# Mutational analysis of a nanobody designed against nitrogen regulatory protein P-II

The target is nitrogen regulatory protein P-II: MKKIEAIIKPFKLDEVKQALLAFDVMGLTVTEAKGFGPKNARTEFYRGVGYDLDFIPAVKIEVTLDDGASGAVVEAIRQAATTGGAGDGKIFVSSVEKVVRIRTGETGRDAI

The starting nanobody, numbered sequentially along the chain, is: EVQLVESGGGLVQAGGSLRLSCVASGITLRGRSLAWYRQPPGNERDWVATIKNEIRKYADSVKGRFTVSRDNAKNTLYLQMNSLEPEDTATYYCWDFRAAIWGQGTLVTVSS

The predicted pose of the binder on its target:
């Protein structure tokens, strides 16, 4: 099993959701997040007033799926979320040793 | 038992075309999310294309050259590959997202 965590621009959430319809993704968890980078803190000035923009809004999407599906979903998220500009985000892929459905105790593929 | 069997690979000159087929047994392809992947020699499998109903998605490297389709009456997934390049040389696999299974693959070699 693989877990995908994608940190994306908030306005790209709907486009990513639409792209994932083709992939039979069974569940999608969304978390509101804030990102920080040194460039973000120093590039947001307006009328001589420095904004306190140490953190910028982002969204984290989490999906768990079979190993064979991960490559397709990673590329689909990347294509849907990219603007070509700074702050487009990152996609993390990790191995999941065990998934357990809380309601039934089912494990592995049956848990997602 | 679910099985996917790819065919239609072969040797082709750069600029040429091939159509790959993937015949499914033990499942009905209608309504399922299906994909083509490819594994270049010495590399990992890369996603190529996905189809679910009328939604089709493609990797950037194949957009405009490859077309995924299916024939529900024949329970067969197709990949039409046009304008082939040496970089398209790989073993091509079909994938069913719900059953999480691979076919055995069909080799495509594109010579310059």
């Amino acid at each position: 099993m693989k877990k995908i965590e994608a940190i994306i621009k908030p306005f790209k959430l709907d486009e990513v959701k639409q792209a994932l319809l083709a992939f039979d993704v069974m569940g999608l968890t969304v978390t509101e997040a804030k990102g920080f980078g040194p460039k973000n803190a120093r590039t947001e000035f307006y009328r001589g007033v420095g904004y306190d923009l140490d953190f910028i809004p982002a969204v984290k999407i989490e999906v768990t799926l079979d190993d064979g599906a991960s490559g397709a979903v990673v590329e689909a998220i990347r294509q849907a979320a990219t603007t070509g500009g700074a702050g487009d985000g990152k996609i993390f892929v990790s191995s999941v040793e065990k998934v357990v459905r809380i309601r039934t105790g089912e494990t592995g593929r049956d848990a997602i | 038992e679910v099985q996917l069997v790819e065919s239609g690979g072969g040797l082709v000159q750069a600029g040429g075309s091939l159509r790959l087929s993937c015949v499914a047994s033990g499942i009905t392809l209608r309504g399922r999310s299906l994909a083509w992947y490819r594994q270049p020699p010495g590399n990992e499998r890369d996603w190529v294309a996905t189809i679910k109903n009328e939604i089709r998605k493609y990797a950037d490297s194949v957009k405009g050259r490859f077309t995924v389709s299916r024939d529900n009456a024949k329970n067969t997934l197709y990949l039409q590959m046009n304008s082939l390049e040496p970089e398209d040389t790989a073993t091509y696999y079909c994938w069913d997202f719900r059953a999480a299974i691979w076919g055995q693959g069909t080799l495509v070699t594109v010579s310059s």

All structures are computed, and every statement about binding rests on a predicted score for the interface, not on a measurement.

1. S33T is predicted to bind far more weakly than the starting design. The nanobody's Ser33, in CDR1, lies against target Phe23 and Asp24, hydrogen-bonds to the backbone of Ala22, and bonds to Asp24 through its own backbone. With threonine, no reliable model of the complex emerges. The hydroxyl group is retained, so the likely difficulty is an extra methyl group in a confined space.

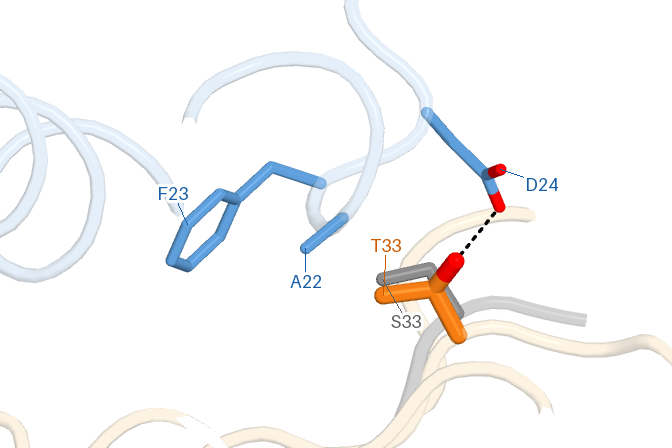
S33T beside target Ala22, Phe23 and Asp24, with the old side chain in gray, the new one in orange and the target's residues in blue. The close-ups each come from a single predicted structure, whose polar contacts are dashed; the description keeps to bonds found in a majority of the models.

2. K52N+F97L+R98H scores far below the starting design. In CDR2, Lys52 touches target Ala22 and forms a salt bridge with Asp24. In CDR3, Phe97 rests on target Phe23, Ala69 and Ala72, and both it and Arg98 make backbone hydrogen bonds to target Arg109. The variant cannot be placed with confidence. Losing positive charge near Asp24 is a plausible cause, although the three mutations cannot be separated.

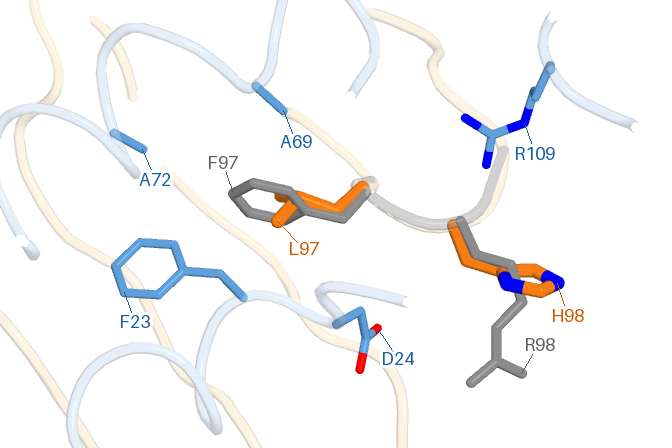
F97L and R98H, laid onto the earlier pose, with target Phe23, Asp24, Ala69, Ala72 and Arg109.

3. With F97Y+R98D, predicted affinity decreases sharply, and the binding mode becomes uncertain. Tyrosine adds a hydroxyl to the ring that covers target Phe23, while aspartate reverses the charge at nanobody position 98. Arg98 bonds to the target only through its backbone, but an acid here might be repelled by the nearby target Asp24.

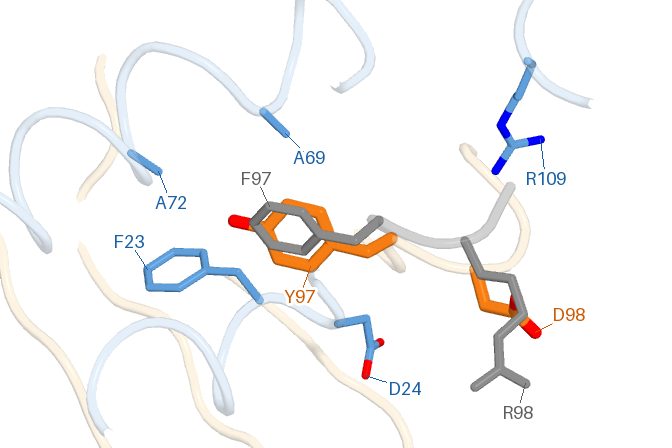
F97Y and R98D with target Phe23, Asp24, Ala69, Ala72 and Arg109.

4. Y58R+F97Y+A99L scores about level with the starting design, which remains the running best. Arg58, in CDR2, keeps the backbone hydrogen bond to target Gln79, and Leu99, like the alanine before it, only grazes target Arg109. Tyr97 still covers Phe23 and Ala69 but leaves Ala72. In the framework, Asp60 gains a backbone bond to target Glu75, while Tyr37 and Trp95 lose contact with target Ala72 and Asp66, respectively. Since tyrosine can be accommodated at position 97, R98D becomes the likelier source of the loss in design 3.

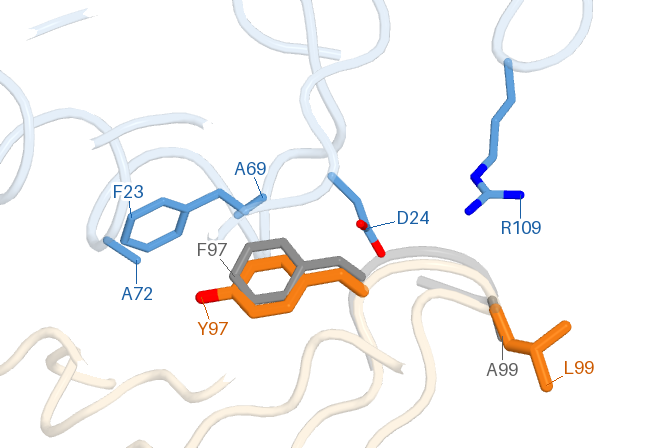
F97Y and A99L with target Phe23, Asp24, Ala69, Ala72 and Arg109.

5. S33R+F97S is greatly inferior by the score and yields no dependable pose. Arginine brings a long side chain to a nanobody position where even threonine seems not to fit. Serine at 97 removes the ring that covers the hydrophobic patch around target Phe23. Either change could be enough.

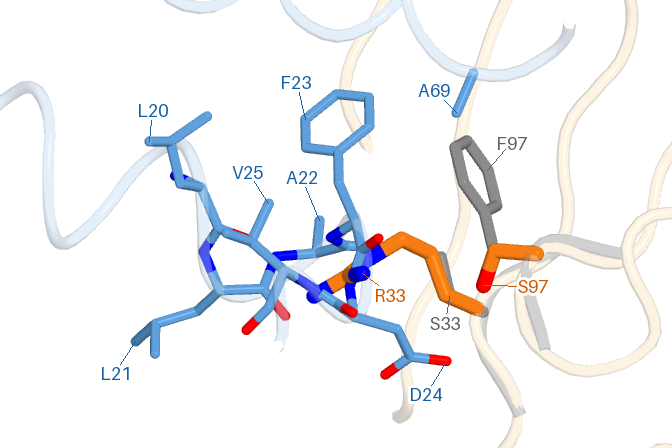
S33R and F97S, laid onto the earlier pose, with target Leu20 to Val25 and Ala69.

6. For S33R+I55F+A99Y, predicted affinity again falls steeply. The nanobody's Ile55, in CDR2, lies against target Ala22, whereas Ala99 hardly reaches the target. All three replacements are larger, and no convincing complex results. Phe97 is intact this time, which is consistent with crowding at position 33, though the two new rings may contribute.

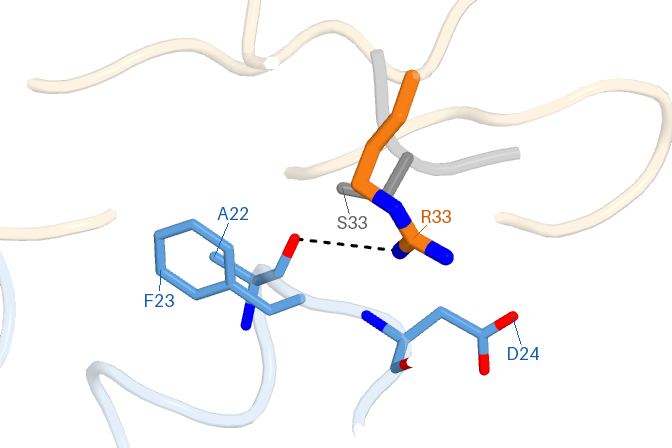
S33R with target Ala22, Phe23 and Asp24.

7. S33N+T50I scores well below the running best. The nanobody's Thr50, in CDR2, sits against target Ala22 and Phe23, the same helix end that Ser33 meets. The variant has no settled position on the target. Isoleucine might seem suited to this nonpolar surface, but both mutations add volume where the chains are probably already close.

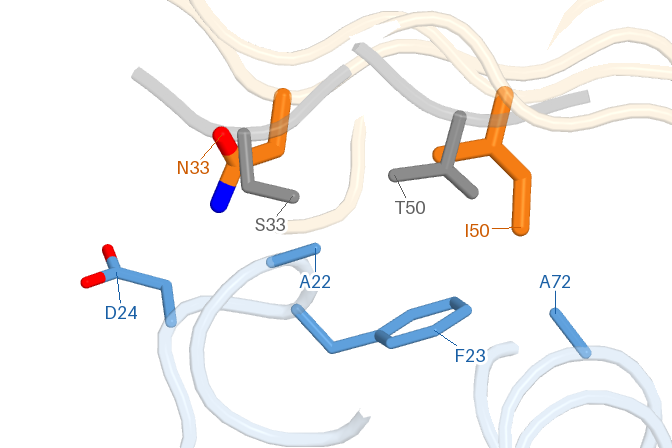
S33N and T50I with target Ala22, Phe23, Asp24 and Ala72.

8. I55Q+R98H+A99S is predicted to bind much more weakly, and its pose is unresolved. Glutamine puts a polar group where the nanobody's Ile55 meets the methyl of target Ala22. Histidine largely removes the charge at position 98, and serine alters a residue with almost no contact. R98H also appears in design 2, but it is not isolated in either case.

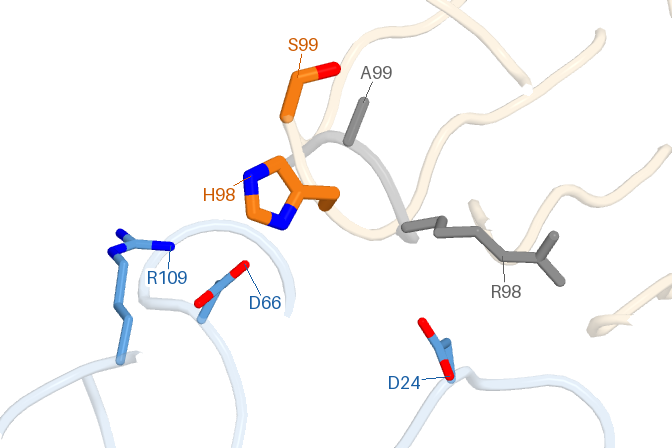
R98H and A99S with target Asp24, Asp66 and Arg109.

9. Y58N+R98W lowers predicted affinity by a large margin, leaving no credible pose. The original residues bond to target Gln79 and Arg109 through their backbones, which the replacements could in principle also do, so the contacts do not explain the result. One possibility is that a bulky, neutral ring suits the surroundings of target Asp24 less well than arginine.

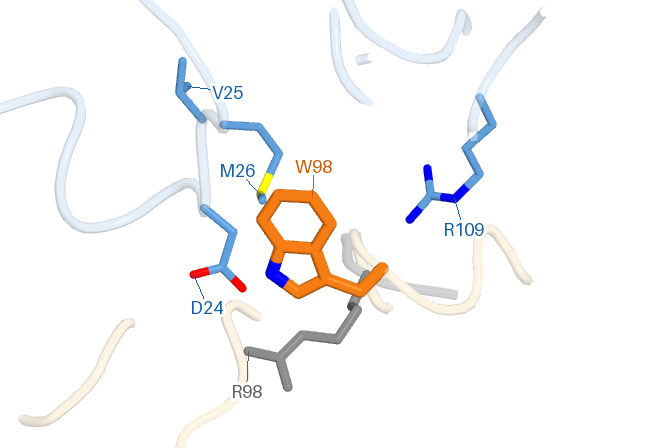
R98W, laid onto the earlier pose, with target Asp24, Val25, Met26 and Arg109.

10. S33G+Y58W is inferior by the score, though less severely, and retains a modelled pose. Gly33 keeps the backbone bond to target Asp24 but loses the hydrogen bond to Ala22 and the packing on Phe23 and Asp24. Trp58 preserves the backbone bond to target Gln79. The visible losses are at position 33, suggesting that glycine fits there but lacks serine's useful hydroxyl.

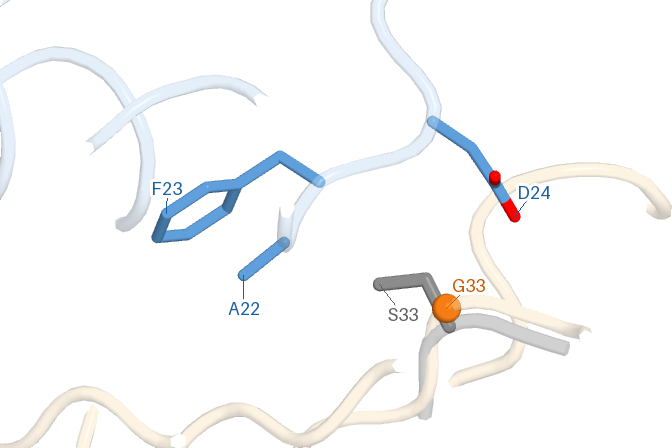
S33G with target Ala22, Phe23 and Asp24.

11. K52R+K57V is predicted to bind more tightly and becomes the running best. In CDR2, Val57 trades lysine's contact with target Phe23 for packing on Ala19 and Ala76, two small nonpolar helix residues that plausibly prefer an uncharged partner. Arg52 stays on target Ala22 but lacks lysine's salt bridge to Asp24, which the nanobody's Arg98 now supplies. Ile55 also reaches target Leu21, while Tyr37 and Trp95 lose their contacts with target Ala72 and Asp66. The gain belongs to the pair, and both mutations are carried forward.

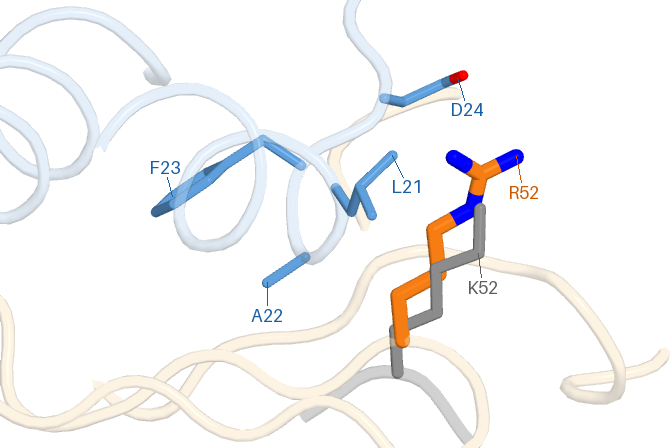
K52R with target Leu21, Ala22, Phe23 and Asp24.

12. T50I+I55L+Y58D scores far below the new running best, with no trustworthy complex. The first two mutations reshape the nanobody surface that covers target Leu21, Ala22 and Phe23. The third introduces an acid at the position whose backbone bonds to target Gln79. T50I is shared with design 7, so crowding at position 50 is a reasonable but unproven explanation.

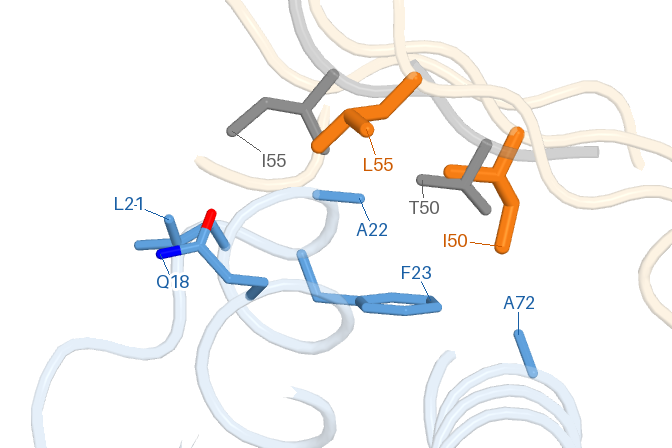
T50I and I55L with target Gln18, Leu21, Ala22, Phe23 and Ala72.

13. Under S33E+R52G, predicted affinity drops heavily and the pose is no longer defined. Glutamate is much larger than the nanobody's Ser33 and brings negative charge toward target Asp24. Glycine removes both the packing of Arg52 on target Ala22 and its positive charge. Shape and electrostatics probably both work against this pair.

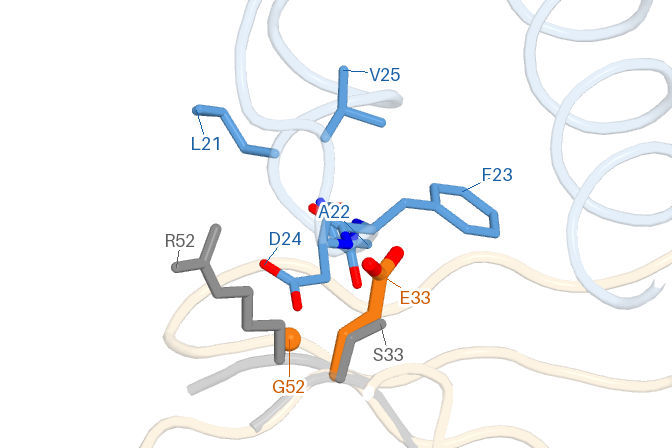
S33E and R52G, laid onto the earlier pose, with target Leu21 to Val25.

14. R52K+V57A+R98S is predicted to bind more weakly than the running best. Lys52 recovers its salt bridge to target Asp24, while Ser98 gives up arginine's and keeps only the backbone bond to target Arg109. Ala57 touches target Phe23 but no longer Ala19 or Ala76. Asp24 still has a partner, so reduced packing at position 57 may matter, as may the smaller positive charge near that acid.

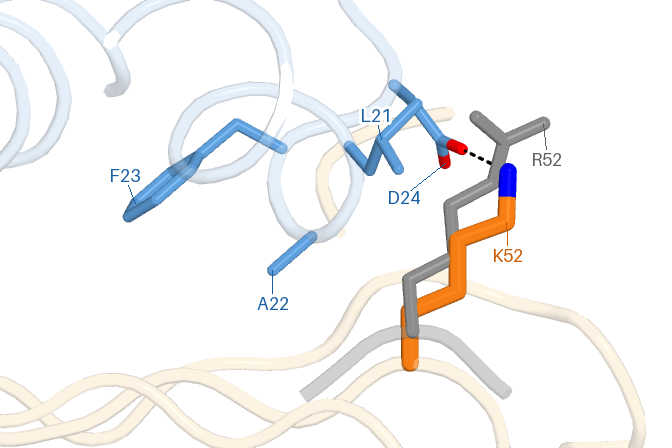
R52K with target Leu21, Ala22, Phe23 and Asp24.

15. Y58I increases predicted affinity and joins Arg52 and Val57 in the running best. Ile58 makes the same backbone bond to target Gln79 as tyrosine, so direct contacts do not account for the gain. Elsewhere, the nanobody's Arg52 comes to rest on target Asp24 as Ser33 stops packing there. Its Asp60 loses both an unfavorable approach to target Glu75 and a salt bridge with Arg78. Isoleucine may act indirectly, by adjusting how CDR2 and the adjoining framework sit.

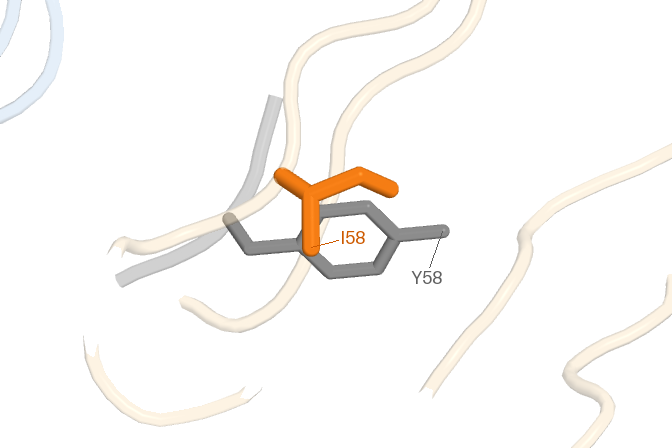
Y58I, with no target residue close enough to be drawn.

16. S33N+R52F+F97V is far inferior by the score, and no reliable pose is found. In the running best, Arg52 hydrogen-bonds to the backbone of target Leu21 and lies against Ala22 and Asp24. Phenylalanine can offer neither that bond nor a positive charge. Asparagine again enlarges position 33, and valine shortens the side chain over target Phe23, Ala69 and Ala72, leaving several possible causes.

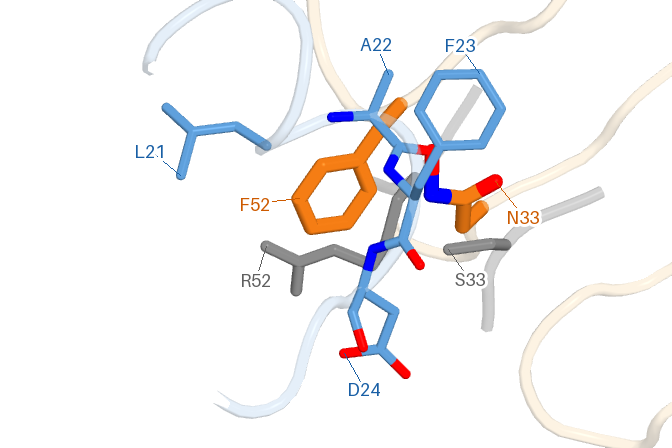
S33N and R52F with target Leu21, Ala22, Phe23 and Asp24.

17. V57L scores far below the running best, although the complex can still be modelled. Val57 here touches target Ala19 and Ala22, whereas leucine shifts to Ala22 and Phe23. The framework's Trp47 loses its packing on target Phe23 and Ala76, and Arg52 no longer packs on Asp24. New hydrogen bonds from Tyr37 and Arg52 to the target backbone apparently do not compensate. In this background, the longer side chain seems to disturb its neighbors around Phe23.

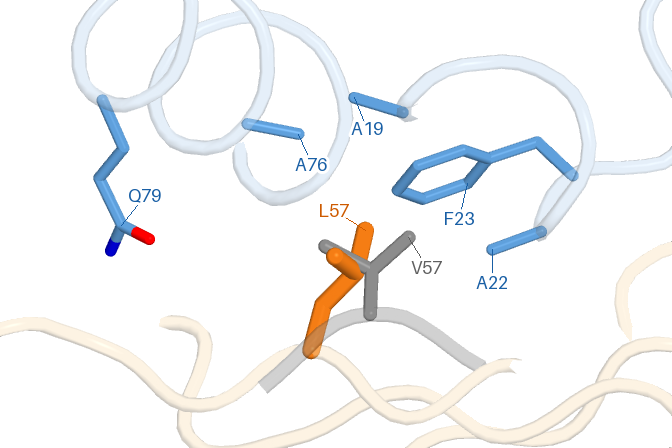
V57L with target Ala19, Ala22, Phe23, Ala76 and Gln79.

18. With T50I+I51F+I55T, predicted binding is much weaker and the placement is uncertain. All three positions are in CDR2. Ile51 scarcely touches target Ala22, so a ring there may disturb the nanobody itself, while threonine offers target Leu21 and Ala22 less hydrophobic surface than Ile55. T50I once more accompanies a large loss, again alongside other mutations.

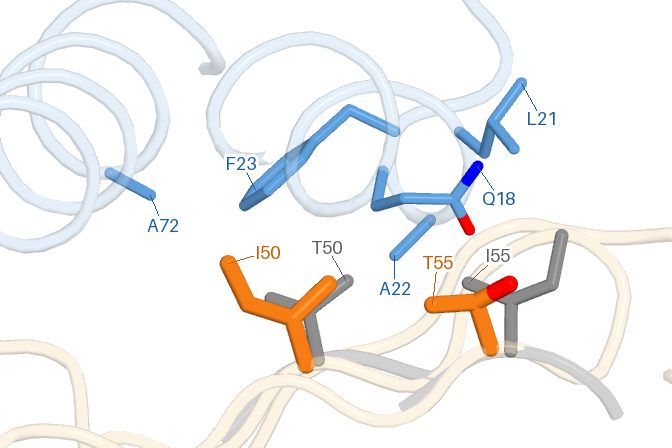
T50I and I55T, laid onto the earlier pose, with target Gln18, Leu21, Ala22, Phe23 and Ala72.

19. V57L+F97I+A100K is predicted to bind more tightly and replaces the running best. Leu57 now spans target Ala19, Ala22 and Phe23, while Ile97 keeps Phe23 but releases Ala69 and Ala72. In CDR3, Lys100 forms a salt bridge with target Asp66, where alanine had no stable contact. Arg52 and Ile55 gain packing on target Leu21 and Gln18, respectively, while Ser33 loses contact with Phe23 and its bond to Asp24. Because V57L alone scores so poorly, F97I, A100K or both must change the balance. The smaller residue at 97 may let leucine settle around Phe23, or the new salt bridge may outweigh its cost.

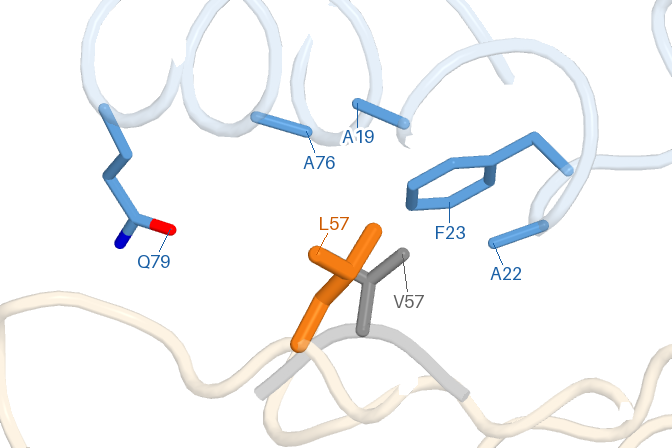
V57L with target Ala19, Ala22, Phe23, Ala76 and Gln79.

Design 19 is the best overall. It carries K52R+K57L+Y58I+F97I+A100K relative to the start, scores far above it, and has a confidently predicted interface. Its sequence is: EVQLVESGGGLVQAGGSLRLSCVASGITLRGRSLAWYRQPPGNERDWVATIRNEIRLIADSVKGRFTVSRDNAKNTLYLQMNSLEPEDTATYYCWDIRAKIWGQGTLVTVSS

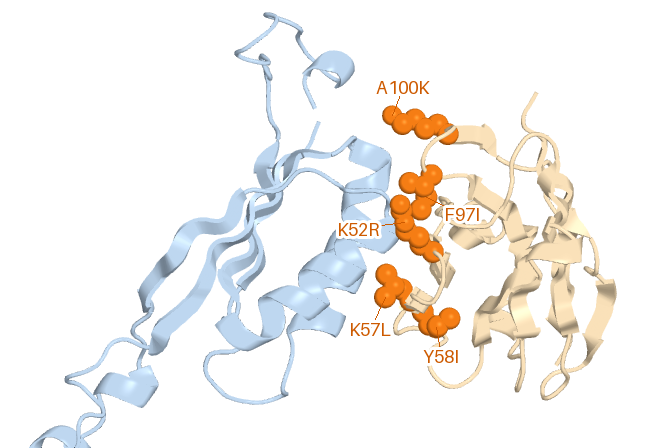
The whole final complex, with the target in pale blue, the nanobody in pale orange and the side chains that differ from the start as orange spheres.

The predictions favor a binder that closely covers the target's nonpolar helical patch at Ala19, Ala22 and Phe23. Nanobody Trp47, Thr50, Ile55, Leu57 and Ile97 provide this cover, and their sizes appear to matter jointly: leucine at 57 is favored only in the company of Ile97 and Lys100. Position 33 is best left as serine, which is small and can bond to the backbone of target Ala22. At position 58, only the backbone bonds to target Gln79, yet isoleucine is preferred to tyrosine.

Around this patch, the predictions favor positive side chains facing the target's acidic loop residues, with Arg52 and Arg98 at Asp24 and Lys100 at Asp66. The nanobody's Asp60 meets target Arg78 and Gln79, although it lies near the like-charged Glu75 and is never varied. The clearest changes to avoid are enlarging position 33 and introducing Leu57 on its own. Isoleucine at 50, polar residues at 55, and neutral or acidic residues at 52 or 98 also appear only in lower-scoring designs, but always with other mutations, so those cautions are less certain.